# Changing a minibinder against methylmalonyl-CoA epimerase, mutant by mutant

The target, methylmalonyl-CoA epimerase: MITGLDHVAIAVSSIEEARTFYEKLGLEITAIEVVEHEGVRVAMIPCGGTRIELLEPLSGDSPVGRFLERRGPGVHHLCMRSDDIHEDDAKLREDGLSLLRGRPGPGAEGATGQVLPPKSAGGVRRELSEPAR

The starting binder, 79 residues long: QDLTPEDLQEIYKINAEYKKVVQEILKKYGGDKKLFEKKLMEARKKFLSILMKKFPDQDEFDFAAVLRYLYHEVKAEAQ

Folding the sequences together gives this model.
């Protein structure tokens, strides 16, 4: 069952510029990671029971760089939290959704993840995550 | 356009090939962070290109996310 929002990933041109707004709201970056093979720098901002992730491209040729070029800064994807991702995945398949990845499997930090159907109503990319215990 | 069952089978085949390539990169270069990151980035770019050439109506960023999860899958299996 979907239990909430795990994180919102936001594509930005600069983490240092974008962070100023969140810091004025009393939020704070708790981690910055560089994932070289994805060409991205990721800033983690806890926000209540969810997390905001700022995605800064390391180059214009990266996926996030191409996202910025084509769509501008903004929400890159939403990740919904599940308490039983295999059950939720099975329900989506039962309803006839075509999933680009077979079954849910390992994600970051011990989570289990899935990419939701490419034709989402509302036009925003969506993912599922079941956090590690 | 909607993906057919045959399209999905082809995507899953490409995903399995990507996992094999990542497994080889991890085995061969896992002790050298700089070289590992370079080889993995090259593999990601190649496989994103393959997927987008075969399925041009799909969202590139969904495929990029799939490849990210496949990497985590390989890492977890190697532990």
């Amino acid at each position: 069952m979907i239990t909430g929002l795990d994180h919102v990933a936001i594509a930005v041109s600069s983490i240092e510029e974008a962070r100023t707004f969140y810091e004025k709201l009393g939020l704070e970056i708790t981690a910055i990671e560089v994932v070289e093979h994805e060409g991205v720098r990721v800033a983690m901002i806890p926000c209540g029971g969810t997390r905001i992730e700022l995605l800064e491209p390391l180059s214009g040729d990266s996926p996030v760089g191409r996202f910025l070029e084509r769509r501008g800064p903004g929400v890159h994807h939403l990740c919904m939290r599940s308490d039983d991702i295999h059950e939720d995945d099975a329900k989506l398949r039962e309803d006839g959704l075509s999933l680009l990845r077979g079954r849910p499997g390992p994600g970051a930090e011990g989570a289990t993840g899935q990419v939701l159907p490419p034709k989402s109503a509302g036009g925003v990319r969506r993912e599922l995550s079941e956090p590690a215990r | 356009q909607d993906l057919t069952p045959e399209d999905l089978q082809e995507i899953y085949k490409i995903n399995a090939e990507y996992k094999k390539v990542v497994q080889e990169i991890l085995k061969k270069y896992g002790g050298d962070k700089k070289l590992f990151e370079k080889k993995l980035m090259e593999a990601r770019k190649k496989f994103l290109s393959i997927l987008m050439k075969k399925f041009p109506d799909q969202d590139e960023f969904d495929f990029a996310a799939v490849l990210r999860y496949l990497y985590h899958e390989v890492k977890a299996e190697a532990q």

The site combines a nonpolar patch around target L100, V115 and P106 with charged side chains, including target E38, R101, R125 and E127. The binder's third helix lies across this surface and also reaches target P63 and R66. Its first helix follows the target loop from S98 to G102, while its second rests against target H37.

All structures and outcomes here come from model predictions, not from experiments. Each mutant is built on the best design so far and compared with it.

## 1. V66S

Carrying V66S, the modelled complex appears about as stable as the starting one. Binder V66, in the third helix, sits against target L100, R101 and V115, which the smaller serine only grazes. The backbone of binder F61 also loses a hydrogen bond to target R125. The valine's packing seems to contribute little, and the starting design stays.

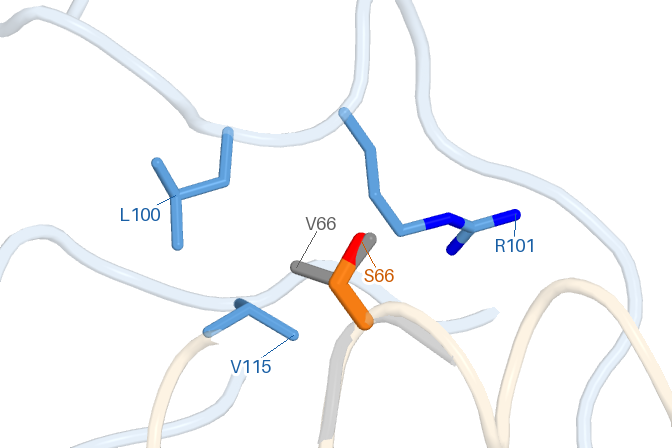
V66S, with the old side chain in gray, the new one in orange, and target L100, R101 and V115 in blue. The close-ups each come from a single predicted structure, whose polar contacts are dashed; the text goes by what most predictions agree on, which may be fewer bonds.

## 2. I11L + L40Y

The interaction made by I11L + L40Y roughly keeps the predicted strength of the starting design. In the first helix, leucine makes fuller contact with target L100; in the second, tyrosine takes over the contact with target H37. Binder R44 gains a salt bridge to target E38, but binder E37 stops hydrogen bonding to target H37. The gains and losses may cancel, and neither change is kept.

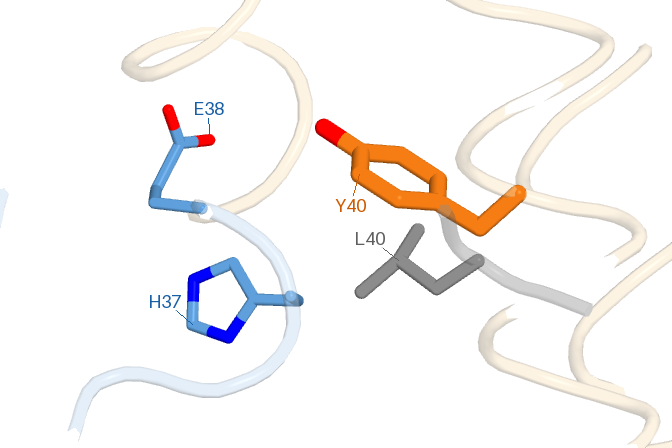
L40Y beside target H37 and E38.

## 3. L8I + H72F

With L8I + H72F in place, the binder is predicted to outbind the starting design. Isoleucine preserves the first helix's contact with target S98. In the third helix, phenylalanine covers target G107 and A108 as histidine did, and also reaches P106. A nonpolar ring plausibly suits this small, uncharged patch, though neither change is tested alone. Both are carried forward.

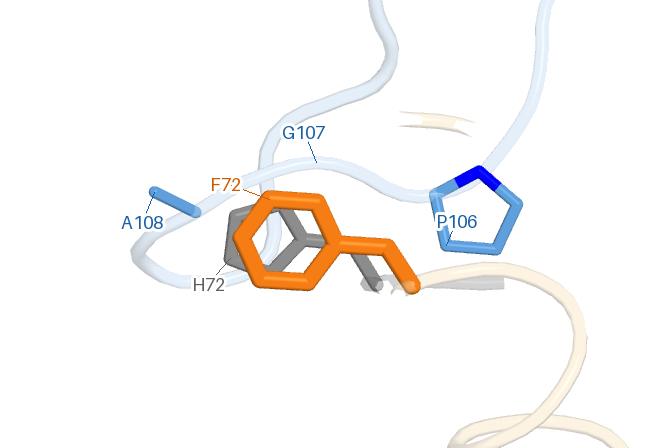
H72F beside target P106, G107 and A108.

## 4. Y12K + Y69W

The Y12K + Y69W mutant is expected to engage the target far less strongly than the best design so far. Binder Y12 hydrogen bonds to target R93 and the backbone of L99 and R101, whereas lysine finds no lasting partner. In the third helix, tryptophan retains the packing of binder Y69 but loses its hydrogen bond to target E127. Either loss could matter, and both tyrosines stay.

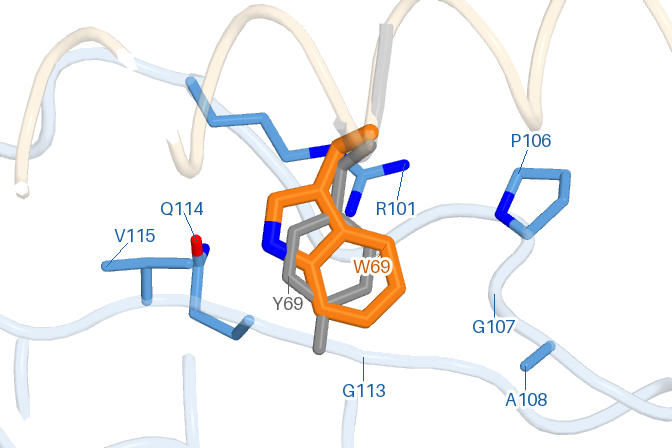
Y69W among target R101, P106, G107, G113 and V115.

## 5. E60Y

E60Y is predicted to weaken binding. At the start of the third helix, binder E60 forms salt bridges with target R66 and R70. Tyrosine lies against target P63 and R66 but has no charge to offer the arginines. The added packing apparently fails to replace the charge pairing, so glutamate stays.

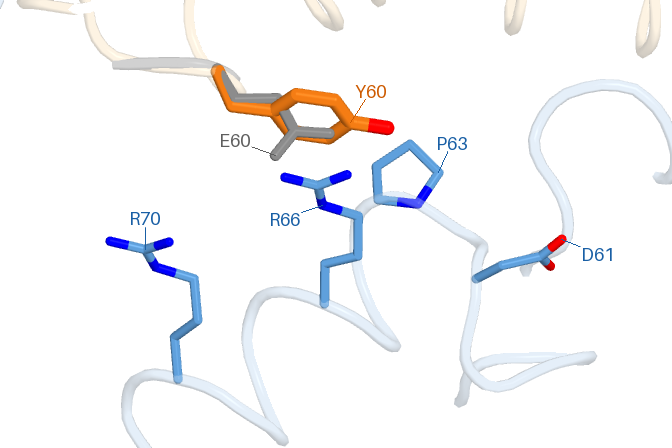
E60Y near target P63, R66 and R70.

## 6. F61N + V66S

Carrying F61N + V66S, the modelled complex appears more stable than the best design so far. Binder F61, early in the third helix, touches target P63, F67, R71 and R125. Asparagine gives up F67 and R71, but hydrogen bonds to target H76 and, through its own backbone, to R125. Binder S66 retains only target R101 from the valine's partners.

Since V66S alone made little difference in an earlier background, the new polar contacts at position 61 are the likelier explanation. Both changes are carried forward.

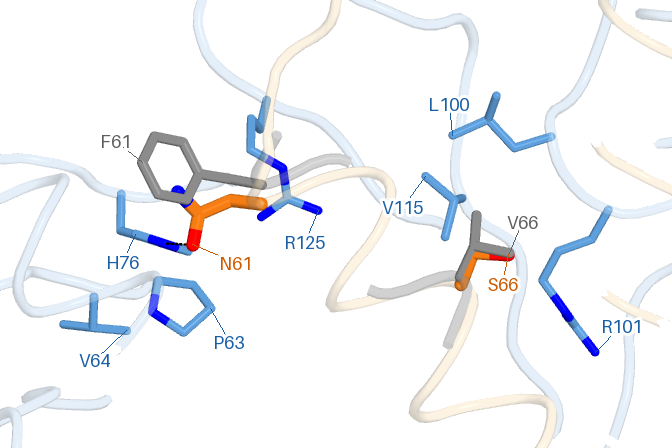
F61N + V66S with target P63, H76, R101, V115 and R125.

## 7. L40Y + R44D

The interaction made by L40Y + R44D loses a great deal of predicted strength. Tyrosine still meets target H37. One helical turn along, binder R44 lies against target H37 and E38, while aspartate holds neither. A short, negative side chain near target E38 is the likelier problem, given that L40Y was tolerated in another pair. Both changes are dropped.

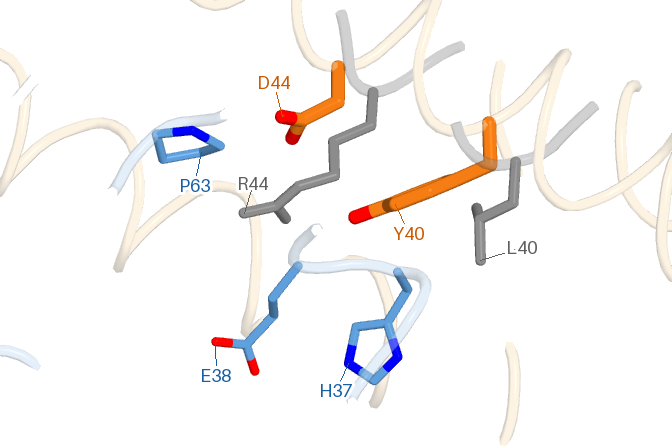
L40Y + R44D near target H37, E38 and P63.

## 8. D2E

With D2E in place, the binder is predicted to match the best design so far. Neither acid makes a persistent target contact from this position near the binder's N-terminus, so a little extra length has nothing obvious to act on. The change is not kept.

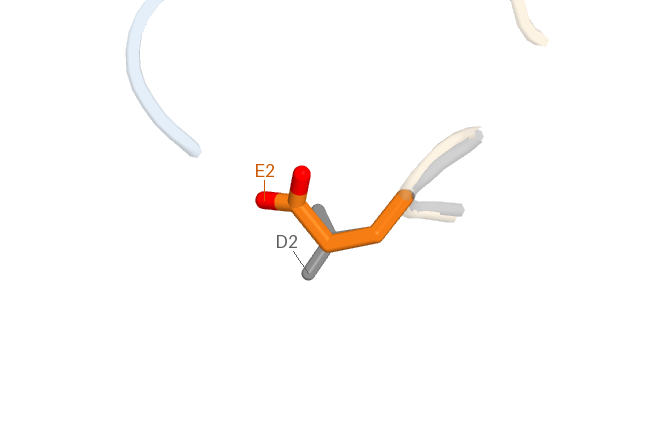
D2E, with no target residue close enough to be drawn.

## 9. L40Y + R68A

The L40Y + R68A mutant is computed to engage the target much less strongly. Binder R68, in the third helix, forms salt bridges with target E38 and E127; alanine still touches E38 but cannot pair with either charge. Binder Y40 keeps contact with target H37, although binder E37 loses its hydrogen bonds there. Removing a positive charge from between the target's acids probably accounts for much of the drop, and the pair is discarded.

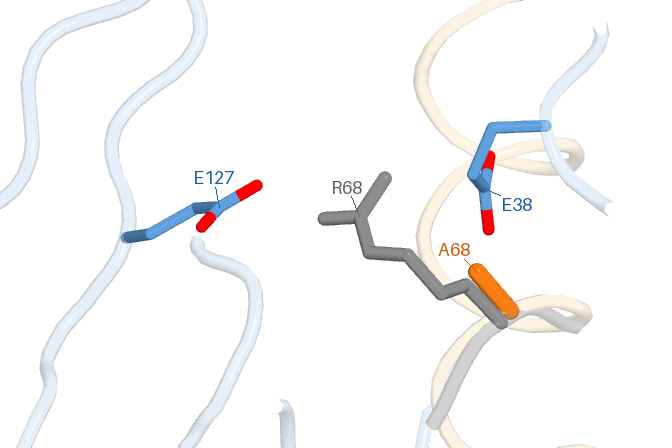
R68A beside target E38 and E127.

## 10. L48R

L48R is predicted to reduce binding. Binder L48, in the second helix, only brushes target P63, and arginine makes fuller contact while binder E60 loses its own with that proline. Polar contacts also appear elsewhere, so the contacts don't readily explain the decline. Leucine stays.

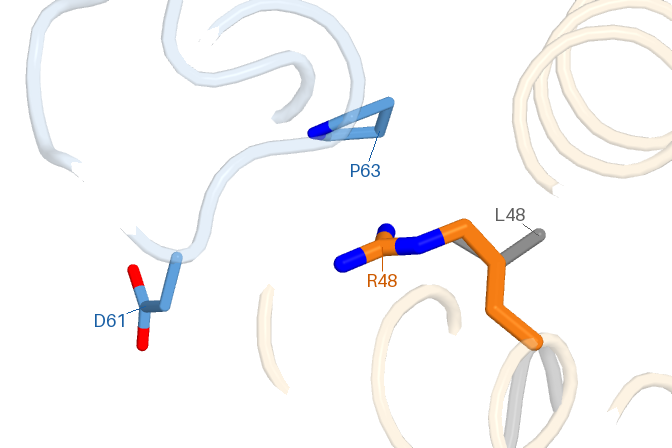
L48R near target D61 and P63.

## 11. D57S

Carrying D57S, the modelled complex appears about as stable as the best design so far. Binder D57, in the loop before the third helix, hydrogen bonds through its backbone to target K119. Serine has no consistent contact, which suggests that this bond is dispensable. The change is not adopted.

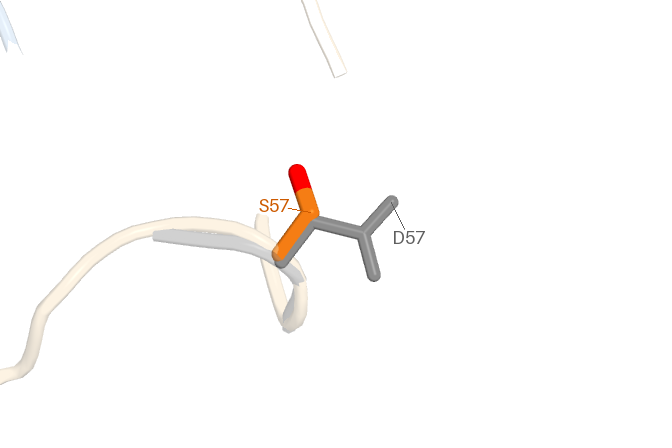
D57S, with no target residue near enough to show.

## 12. L48F + D59L

The interaction made by L48F + D59L falls far below the best design so far in predicted strength. Beforehand, binder L48 grazes target P63 and binder loop residue D59 rests against target R125. The mutant cannot be placed reliably on the target, so there are no new contacts to interpret. Losing an acid beside an arginine could hurt, as could the added bulk at position 48. Neither change is kept.

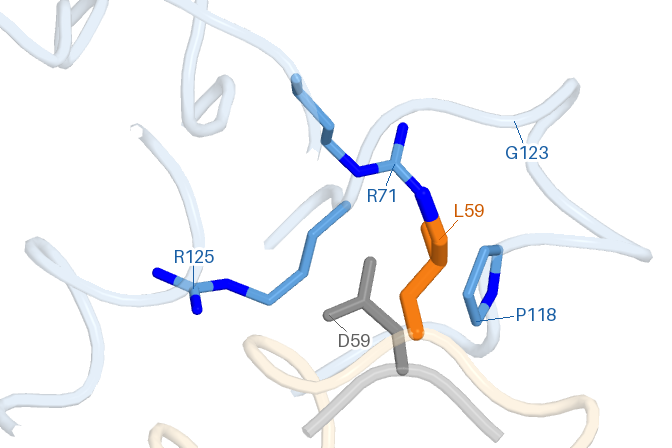
D59L with target R71, P118, G123 and R125.

## 13. D62Y + S66Q

With D62Y + S66Q in place, the binder is expected to perform about as well as the best design so far. In the third helix, tyrosine gives up the salt bridge from binder D62 to target R125, but hydrogen bonds to the backbone of target L100 and spreads along V115 through P118. Glutamine touches target L100 where serine touched R101. The broader packing may merely offset the lost charge pair, and the changes are left behind.

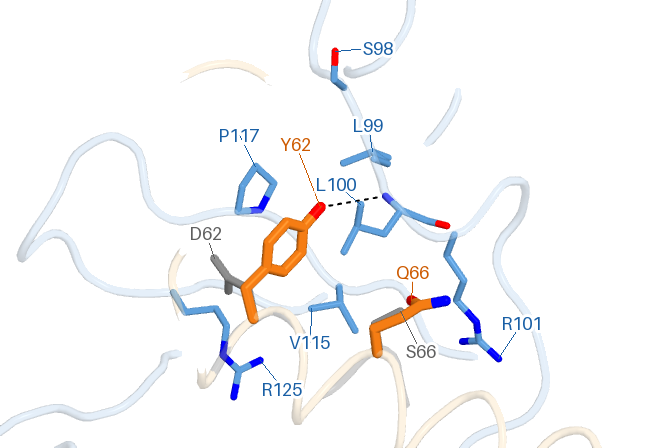
D62Y + S66Q among target L100, R101, V115, P117 and R125.

## 14. L40M + M41F

The L40M + M41F mutant is predicted to engage the target about as strongly as the best design so far. Both second-helix positions lean on target H37 before and after, so this contact seems to accept different large, nonpolar side chains. Neither change is carried forward.

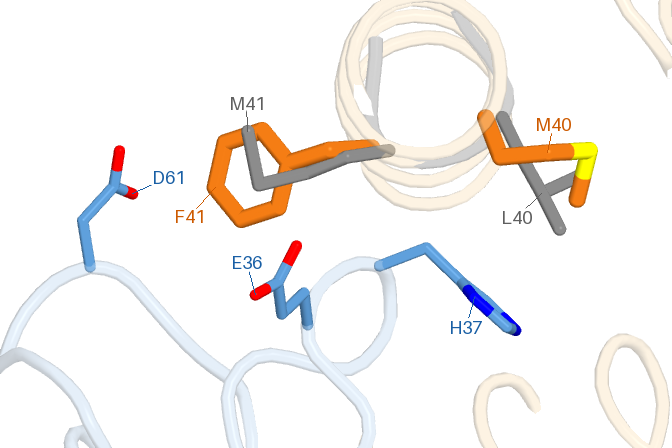
L40M + M41F near target E36, H37 and D61.

## 15. R44K + D59W

R44K + D59W is predicted to weaken binding sharply. Lysine forms a salt bridge with target E38 but loses the arginine's contact with H37. Tryptophan extends the binder loop's reach from target R125 to R71, P118, G123 and V124, yet removes a negative charge from a basic neighborhood. Either change could be responsible, and both are dropped.

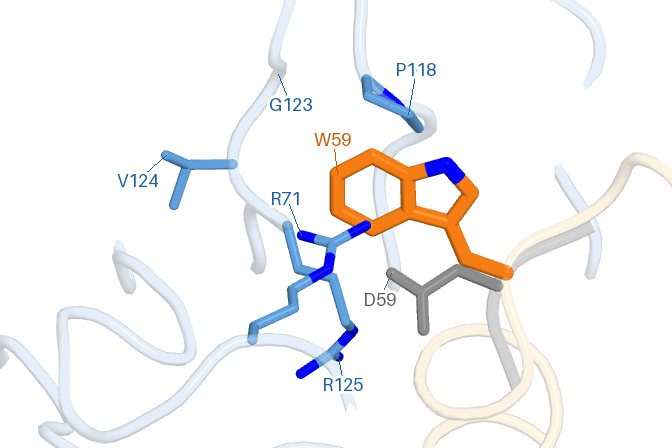
D59W among target R71, P118, G123, V124 and R125.

## 16. F63R + R68Q

Carrying F63R + R68Q, the modelled complex appears far less stable than the best design so far. In that design's third helix, F63 touches target L100 and R68 pairs with target E38 and E127. The mutant has no trustworthy bound arrangement, so any explanation is tentative: it introduces a charge beside a nonpolar residue and removes one that complements the target's acids. The pair is discarded.

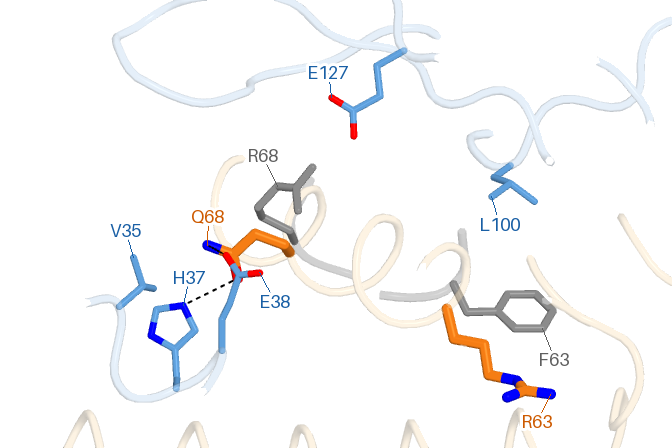
F63R + R68Q with target H37, E38, L100 and E127.

## 17. Q58Y

The interaction made by Q58Y gains predicted strength over the best design so far. From the loop before the third helix, glutamine touches only target P118, whereas tyrosine lies along P118, K119 and S120. Next door, binder D59 gains a salt bridge to target R125, although binder N15 loses its hydrogen bond to the backbone of target L100. The broad ring may help the two loops settle together. Q58Y is carried forward.

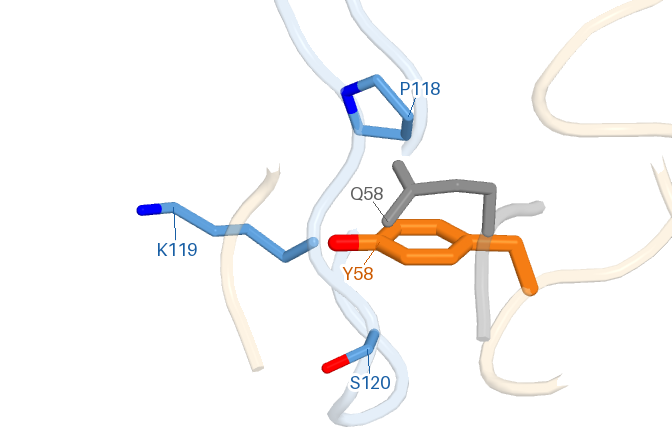
Q58Y beside target P118, K119 and S120.

## 18. Y12F + R68H

With Y12F + R68H in place, the binder is predicted to underperform the best design so far by a wide margin. Phenylalanine still meets target R101 and G102, but without the hydroxyl it loses the hydrogen bonds to the backbone of L99 and R101. Histidine hydrogen bonds to target E38 but gives up the salt bridge to E127. Binder D59 and D62 also lose their salt bridges to target R125. The contributions can't be separated, and neither change is kept.

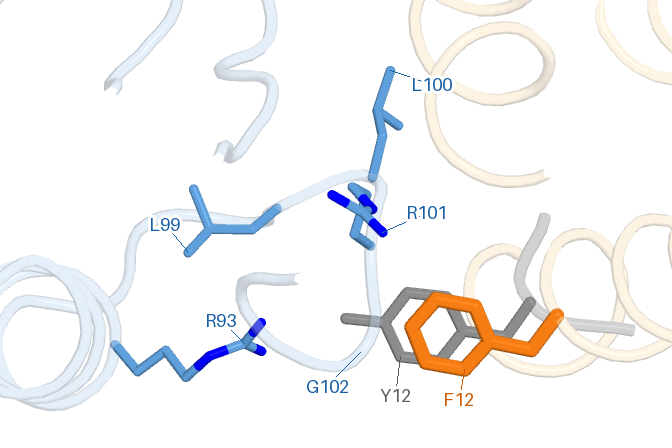
Y12F near target R93, L99, L100, R101 and G102.

## 19. Y12S

The Y12S mutant is expected to engage the target less strongly than the best design so far. Serine loses both the tyrosine's hydrogen bonds to the target backbone and its packing along target L100, R101 and G102, presumably because it is too short to reach. As a single change, it gives the most direct evidence that binder Y12 contributes. Tyrosine stays.

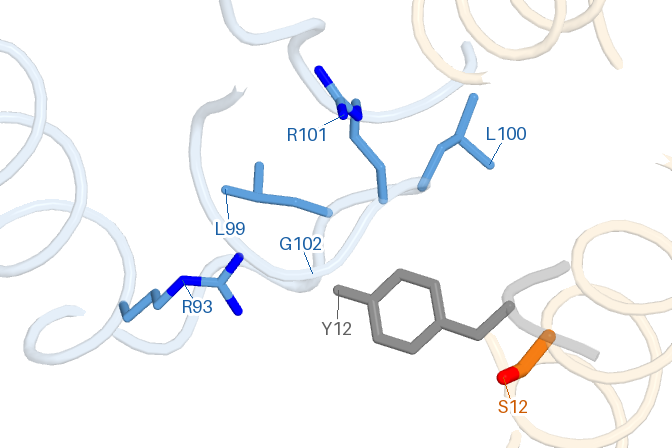
Y12S near target R93, L99, L100, R101 and G102.

## What this target wants from a binder

The best design overall carries L8I + Q58Y + F61N + V66S + H72F: QDLTPEDIQEIYKINAEYKKVVQEILKKYGGDKKLFEKKLMEARKKFLSILMKKFPDYDENDFAASLRYLYFEVKAEAQ

It is predicted to bind far better than the starting design, with a confidently modelled interface.

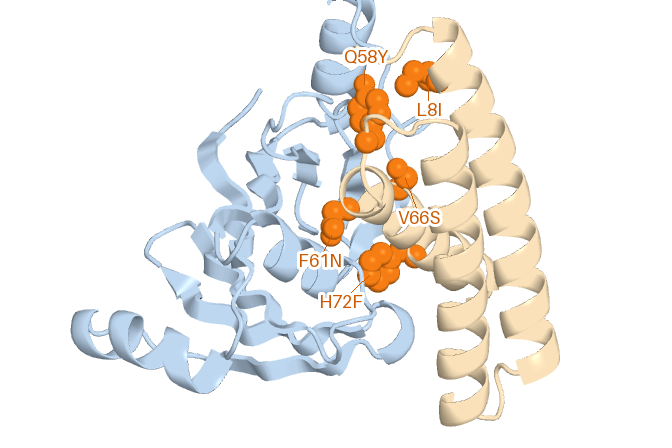
The whole final complex, with the target in pale blue, the binder in pale orange, and side chains that differ from the start as orange spheres.

The predictions favor a third helix whose polar groups match the target's: an acid at binder position 60 for target R66, asparagine at 61 for target H76, arginine at 68 for target E38 and E127, and tyrosine at 69 for target E127. In the second helix, they favor keeping R44 against target H37 and E38. Every mutant replacing binder R44 or R68 fares far worse, though each carries a second change, as do those testing positions 61 and 69.

Around that center, the predictions favor aromatic rings in particular places: binder Y12 bonding to the backbone of the target's L99 to G102 loop, Y58 along target P118 to S120, and F72, introduced together with I8, over target G107 and A108. Binder positions 2, 57 and 66 look tolerant of the changes tried, and 40 and 41 accept a different nonpolar pair.

They argue against shrinking binder Y12, placing arginine at 48, or trading the acid at 60, and probably the one at 59, for a bulky uncharged side chain. On this target, extra packing brings no predicted gain in the mutants that give up an acid beside a target arginine to get it.